The target is a lipocalin-like domain-containing protein from Flavobacterium, and the sequence here may cover just one domain of it.

Target sequence: MKKTLLLLLFFAAQNNFCNAQQSIKKGEIEVTEKNVSKKWVLEDIINPEKTKEEIAELKDMLSYVWLKFNEDKTYSKDFIIVIDGTWTLDKDKKTINTTDKKGKDTWTIHSLTKDRITLSLNDSKQKVVLKAG

The site combines a helical stretch (Glu57, Leu58, Asp60, Met61, Leu62), strand residues (including Leu42, Lys77, Ile83, Trp107, Leu121 and Val128) and loop residues (including Tyr64, Val65, Phe79, Ile80, Ile81 and Lys102). Much of it is hydrophobic, with charged side chains interspersed.

The binder is a 123-residue nanobody, numbered sequentially along the chain, and it begins without a reliably modelled position on the target.

Starting sequence: QVQLQESGGGLVQPGGSLRLSCAASGDIFGILTMGWYRQAPGHQRELVAVKGSGGRTEYTESVKGRFTISRDNARKMVYLQMNSLKPEDTAVYYCNAKVILPGGDIFDPDEYWGQGTQVTVSS

All structures and binding outcomes here are computed, with no experimental measurement behind them. Every mutation is in the binder, and each design is built on and compared with the baseline, the best design up to that point.

## Design 1: Thr33Asp + Pro109Val

Thr33Asp + Pro109Val leaves the binder's predicted affinity about where it was. In the model, Asp33 in CDR1 rests against target Met61, and Val109 in CDR3 meets target Leu58, a natural partner for a small hydrophobic side chain. These contacts bring no overall gain, and neither mutation is kept.

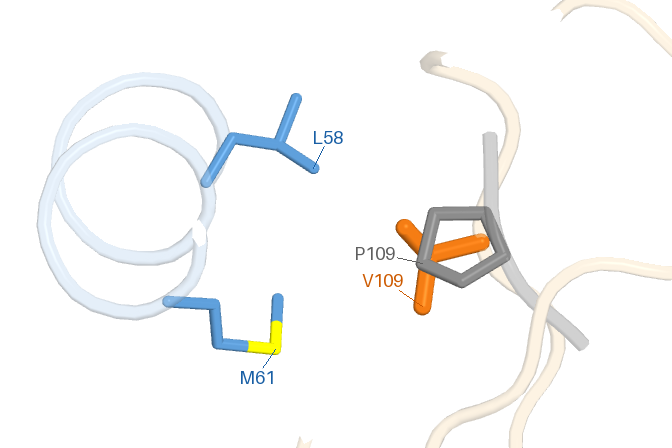
Pro109Val beside target Leu58 and Met61, with the old side chain in gray, the new one in orange and target residues in blue. Throughout, dashed lines are the polar contacts of just the one model drawn; a bond that most other predictions lack is treated as absent in the text.

## Design 2: Phe29Ser + Gly30Arg

In predicted binding, Phe29Ser + Gly30Arg is a step backward from the baseline. CDR1 loses an aromatic ring and gains a positive charge next door. Either could be costly against a hydrophobic surface, but the binder's placement is too uncertain to say which.

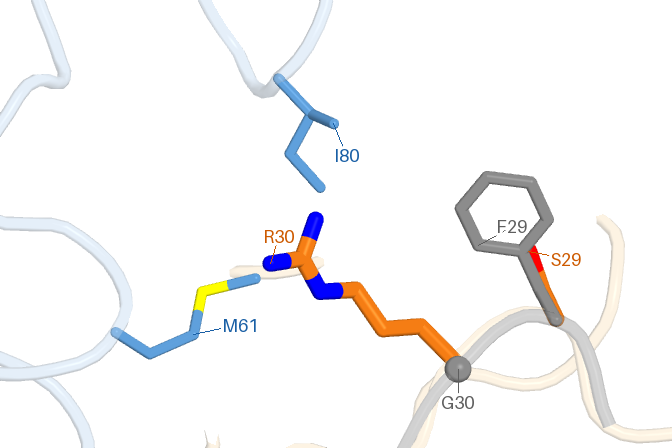
Phe29Ser + Gly30Arg with target Met61 and Ile80, the old binder superposed on the new pose.

## Design 3: Gly54Tyr + Gly104Leu

The prediction for Gly54Tyr + Gly104Leu is weaker binding. Bulky side chains replace glycines in CDR2 and CDR3, which may crowd the loops or restrict their backbones. No dependable contacts are available to test that idea.

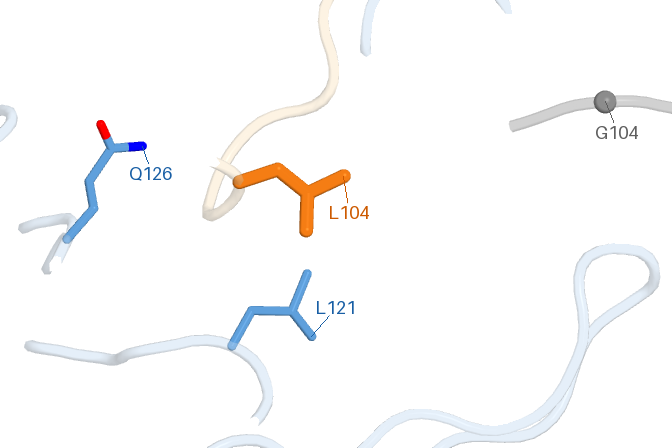
Gly104Leu with target Leu121 and Gln126, the old binder superposed on the new pose.

## Design 4: Glu58Asp + Phe107Ile

The Glu58Asp + Phe107Ile change decreases predicted affinity. The first mutation shortens an acidic CDR2 side chain, and the second swaps a flat CDR3 ring for a smaller, branched group. The pose remains uncertain, and the two effects cannot be separated.

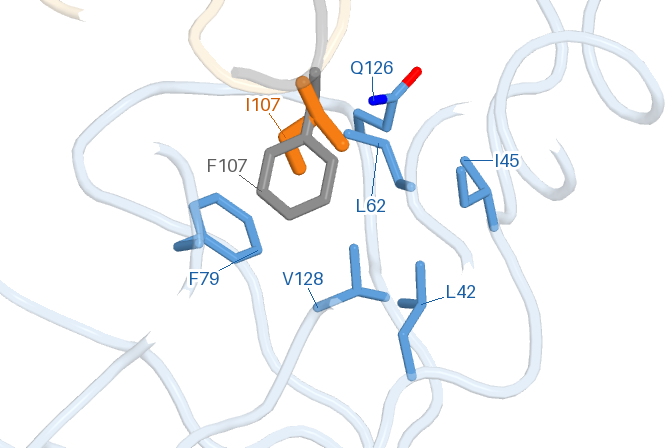
Phe107Ile among target Leu42, Ile45, Leu62, Phe79, Gln126 and Val128.

## Design 5: Phe107His

Phe107His falls behind the baseline in modelled binding. Histidine keeps a ring at this CDR3 position but is smaller and more polar. Although no trustworthy pose emerges, this lone mutation suggests that phenylalanine's size or hydrophobicity matters.

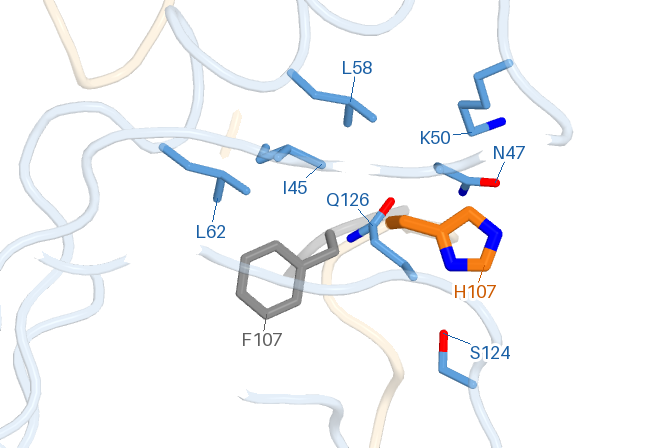
Phe107His with nearby target residues, including Ile45, Leu58, Leu62 and Gln126.

## Design 6: Gly30Phe + Gly55Tyr

For Gly30Phe + Gly55Tyr, the computed verdict is essentially no difference. Adding aromatic rings to CDR1 and CDR2 does not settle the binder onto the site, so extra hydrophobic surface appears insufficient in itself. The baseline stays.

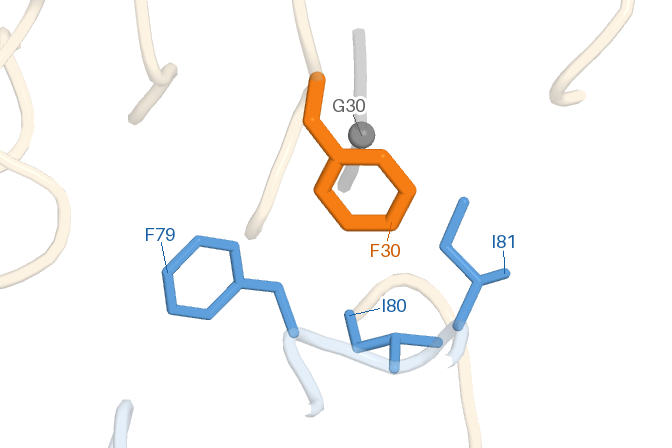
Gly30Phe near target Phe79, Ile80 and Ile81.

## Design 7: Arg56Glu + Pro109Arg

Together, Arg56Glu + Pro109Arg lower the expected affinity. One reverses a charge in CDR2, and the other puts a long, positive side chain in place of a compact CDR3 proline. Without a credible pose, the loss cannot be traced to either.

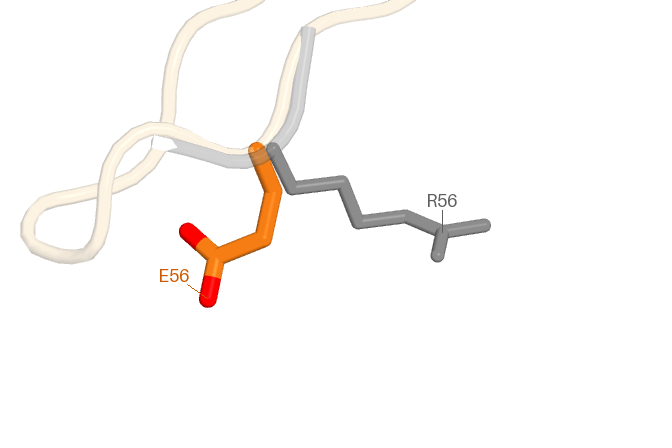
Arg56Glu, with the old binder superposed on the new pose and no target residue close enough to draw.

## Design 8: Arg56Tyr

In predicted binding, Arg56Tyr is neither a gain nor a loss. The CDR2 tyrosine lies against target Asp60 and Met61. A ring suits methionine but cannot balance the aspartate's charge, so the exchange may be roughly even. Arg56 is retained.

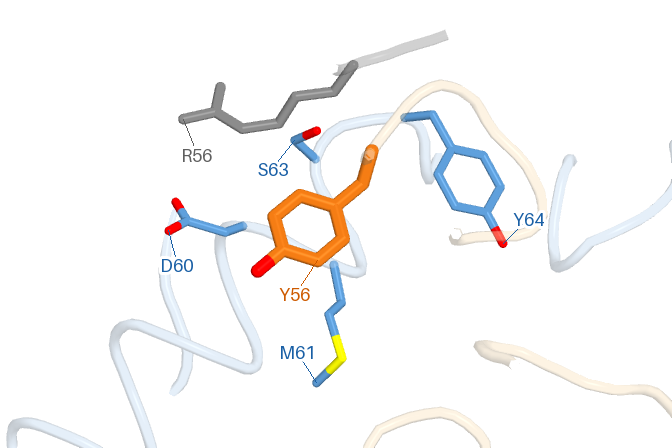
Arg56Tyr beside target Asp60, Met61, Ser63 and Tyr64.

## Design 9: Gly55Ser + Phe107Gln

Gly55Ser + Phe107Gln is predicted to bind less well. CDR2 gains a small hydroxyl side chain, while CDR3 trades its ring for a polar amide. The placement is unresolved and Gly55Ser may contribute, but the result fits a preference for phenylalanine at binder position 107.

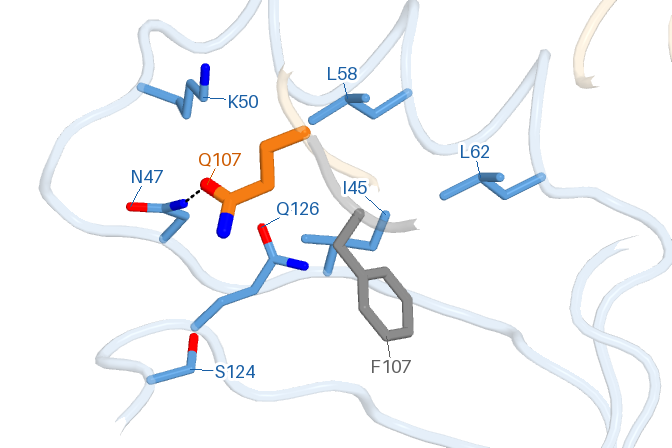
Phe107Gln with nearby target residues, including Ile45, Leu58, Leu62 and Gln126.

## Design 10: Gly30Ala + Arg56Met

The Gly30Ala + Arg56Met change reduces computed affinity, and no clear pose explains why. Alanine restricts the CDR1 backbone, and methionine removes a CDR2 charge. Since tyrosine is tolerated at position 56, losing that charge is unlikely to be the whole explanation.

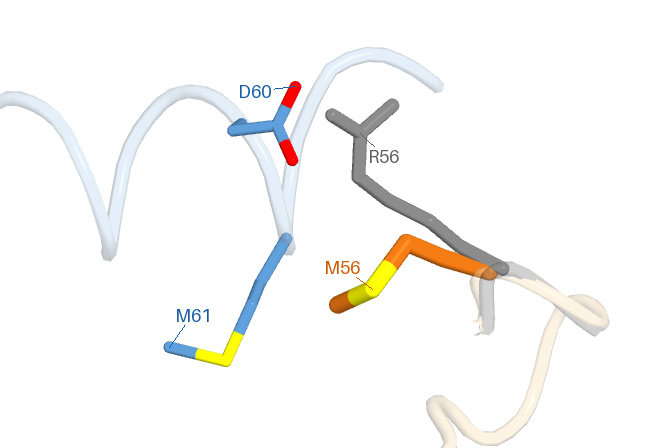
Arg56Met with target Asp60 and Met61, the old binder superposed on the new pose.

## Design 11: Ile106Leu + Phe107Tyr

Ile106Leu + Phe107Tyr is a setback for predicted binding. Both CDR3 mutations are conservative, moving a branch point and adding a hydroxyl. This stretch may be sensitive to exact shape as well as polarity, though the model gives no firm contacts to confirm it.

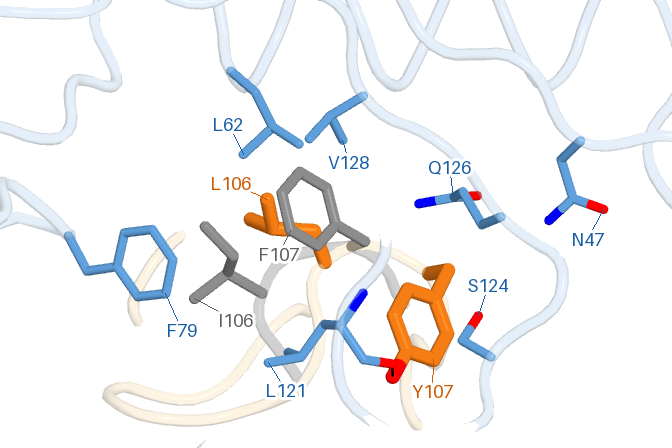
Ile106Leu + Phe107Tyr with target residues including Leu62, Phe79, Leu121 and Val128.

## Design 12: Ile100Arg + Pro109Ser

The call on Ile100Arg + Pro109Ser is worse predicted binding. Two nonpolar CDR3 residues become charged or polar, and removing proline also loosens the backbone. The binder still has no definite position, leaving the cause open.

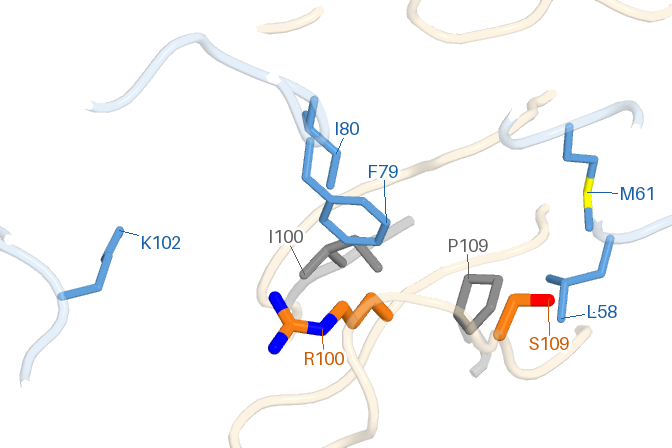
Ile100Arg + Pro109Ser with target Leu58, Met61, Phe79, Ile80 and Lys102.

## Design 13: Leu32Asp

On its own, Leu32Asp decreases the binder's modelled affinity. The pose is uncertain, but a plausible reason is that a carboxylate in CDR1 is costly to strip of water against a largely hydrophobic site. Leu32 stays.

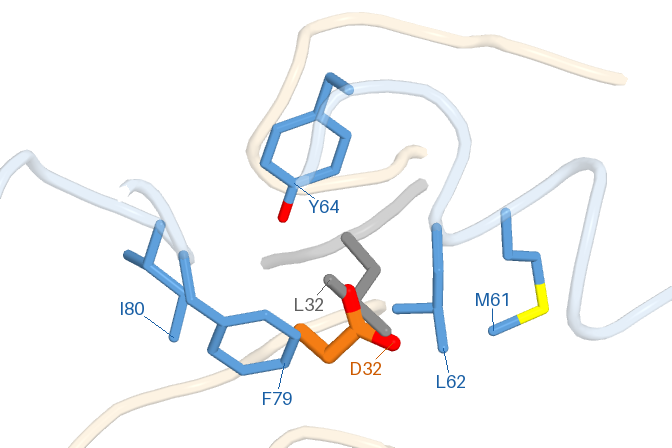
Leu32Asp near target Met61, Leu62, Tyr64, Phe79 and Ile80.

## Design 14: Phe29Trp

In predicted binding, Phe29Trp is an improvement over the baseline. Where the starting binder has no settled placement, Trp29 in CDR1 now nestles against target Phe79, Ile80, Ile83 and Lys102. The larger indole probably covers this patch more fully, including the hydrocarbon part of the lysine. The gain belongs to this single mutation, and the design becomes the baseline.

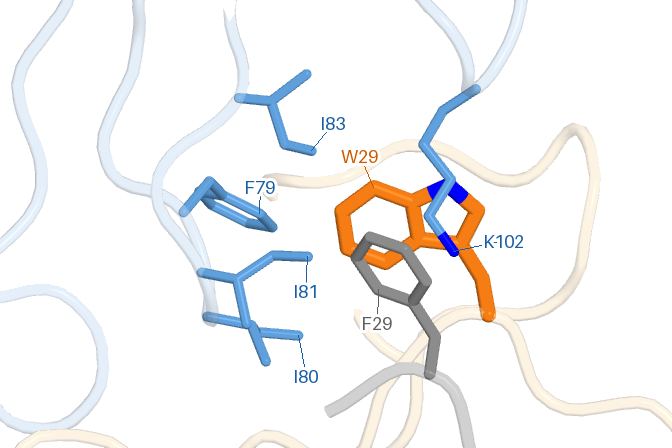
Phe29Trp against target Phe79, Ile80, Ile81, Ile83 and Lys102.

## Design 15: Thr33Asn + Pro109Val

Thr33Asn + Pro109Val comes out far worse in predicted binding. In the baseline, binder Thr33 touches target Met61 and binder Pro109 touches target Leu58. With both replaced, the binder no longer has a reliable pose. Disturbing two contacts with the same helix may be responsible, but neither mutation is isolated. Both are set aside.

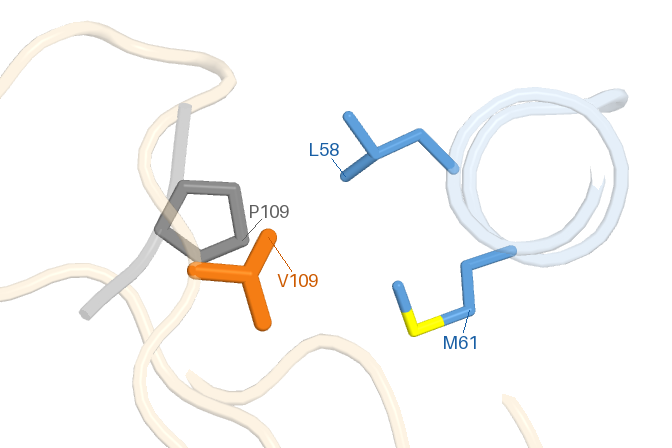
Pro109Val with target Leu58 and Met61.

## Design 16: Thr33Asn + Gly104Ala

The Thr33Asn + Gly104Ala change increases predicted affinity. Asn33 leans on target Met61 as threonine does, and binder position 104 makes no consistent target contact as either glycine or alanine. The contacts therefore do not explain the gain, although alanine might steady CDR3. Asn33 is evidently not harmful in every combination, and both mutations join the baseline.

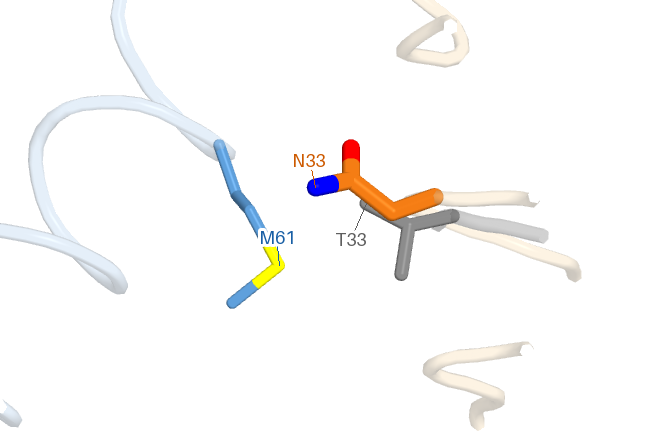
Thr33Asn beside target Met61.

## Design 17: Ile100Gln + Pro109Val

Ile100Gln + Pro109Val is a step forward in modelled binding. In CDR3, Ile100 only grazes target Ile80, whereas Gln100 hydrogen-bonds to target Tyr64 and lies against Phe79. Val109 keeps proline's contact with target Leu58 and extends to Met61 and Leu62. An amide suits the tyrosine's hydroxyl, and valine suits the helix's hydrophobic face.

The interface also shifts elsewhere. Binder Trp29 gains a hydrogen bond to the backbone of target Phe79 and a contact with Ile81, and binder Lys98 comes against target Glu57. Binder Leu32 loses target Leu62 and Ile80, and binder Ser53 gives up its hydrogen bond to target Tyr64.

Both mutations are carried forward and share the credit. Pro109Val has now appeared in neutral, much worse and better designs, so its value seems to depend on the accompanying residues.

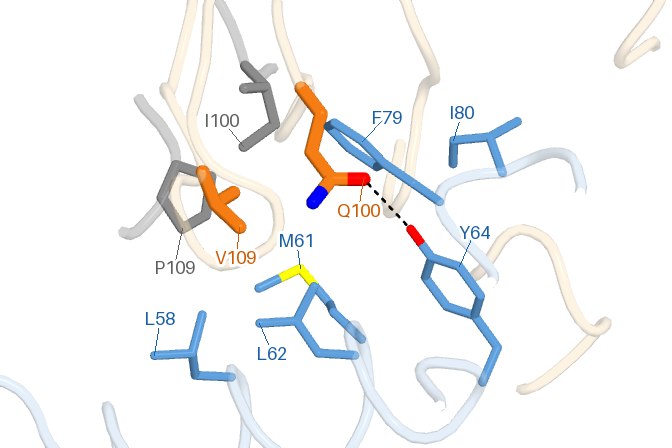
Ile100Gln + Pro109Val with target Leu58, Met61, Leu62, Tyr64, Phe79 and Ile80.

## Design 18: Gly52Arg + Pro102Ser

For Gly52Arg + Pro102Ser, the prediction is better binding. Gly52 in CDR2 has no lasting target contact, while Arg52 just reaches target Glu57 and Asp60, where its positive charge may help despite the light touch. In CDR3, Ser102 preserves the backbone hydrogen bond that proline makes with target Lys102.

Binder Ser53 also gains a hydrogen bond to the backbone of target Met61, while binder Lys98 loses its packing against target Glu57. The gain cannot be assigned to one mutation, and both are kept.

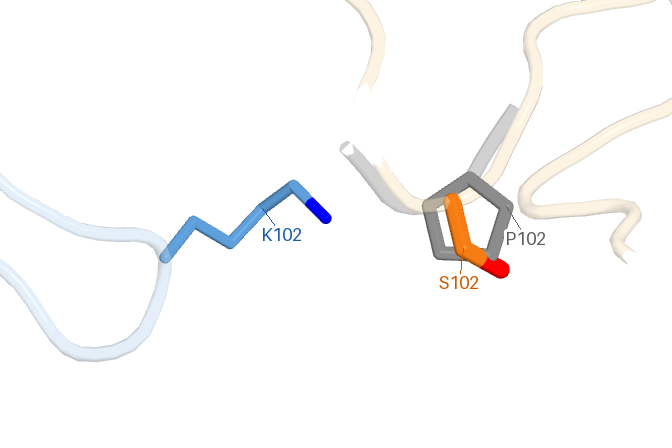
Pro102Ser beside target Lys102.

## The resulting binder

The best design overall is Design 18, carrying Phe29Trp + Thr33Asn + Gly52Arg + Ile100Gln + Pro102Ser + Gly104Ala + Pro109Val. It is predicted to bind far better than the starting nanobody, and its interface is modelled with confidence.

Final sequence: QVQLQESGGGLVQPGGSLRLSCAASGDIWGILNMGWYRQAPGHQRELVAVKRSGGRTEYTESVKGRFTISRDNARKMVYLQMNSLKPEDTAVYYCNAKVQLSGADIFDVDEYWGQGTQVTVSS

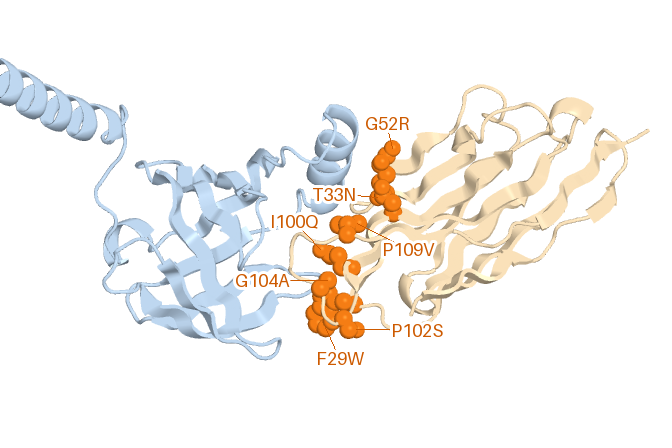
The whole final complex, with the target in pale blue, the binder in pale orange and side chains that differ from the start as orange spheres.

## What this target wants

The predictions favor two aromatic anchors. Tryptophan at binder position 29 covers target Phe79, Ile80, Ile81, Ile83 and Lys102. Phenylalanine at binder position 107 sits among target Leu42, Leu62, Val65, Trp107, Leu121 and Val128, a hydrophobic setting that may explain why every design replacing it fares worse.

Aliphatic side chains support these anchors. Binder Ile106 meets target Val65, Lys77 and Phe79, while binder Leu32 and Val109 lie on the helix, joined at target Met61 by binder Asn33.

The models favor polar groups that have partners. Binder Gln100 hydrogen-bonds to target Tyr64, binder Ser53 to the backbone of target Met61, and the backbone of binder Ser102 to target Lys102. Positive charge suits the helix's acidic residues: binder Lys98 forms a salt bridge with target Glu57, and binder Arg56 with target Asp60, although tyrosine at 56 is tolerated in the starting background. Binder Asp105 touches target Leu121 but sits near the like charge of the target's own Asp105, a possible liability that remains untested.

The predictions argue most directly against aspartate at binder position 32 and histidine at 107, and more tentatively against any other replacement of Phe107 or a small polar residue at 29. They also caution against transferring mutations one by one from a favorable pair, since Asn33 and Val109 belong to both the sharpest predicted loss and the best design.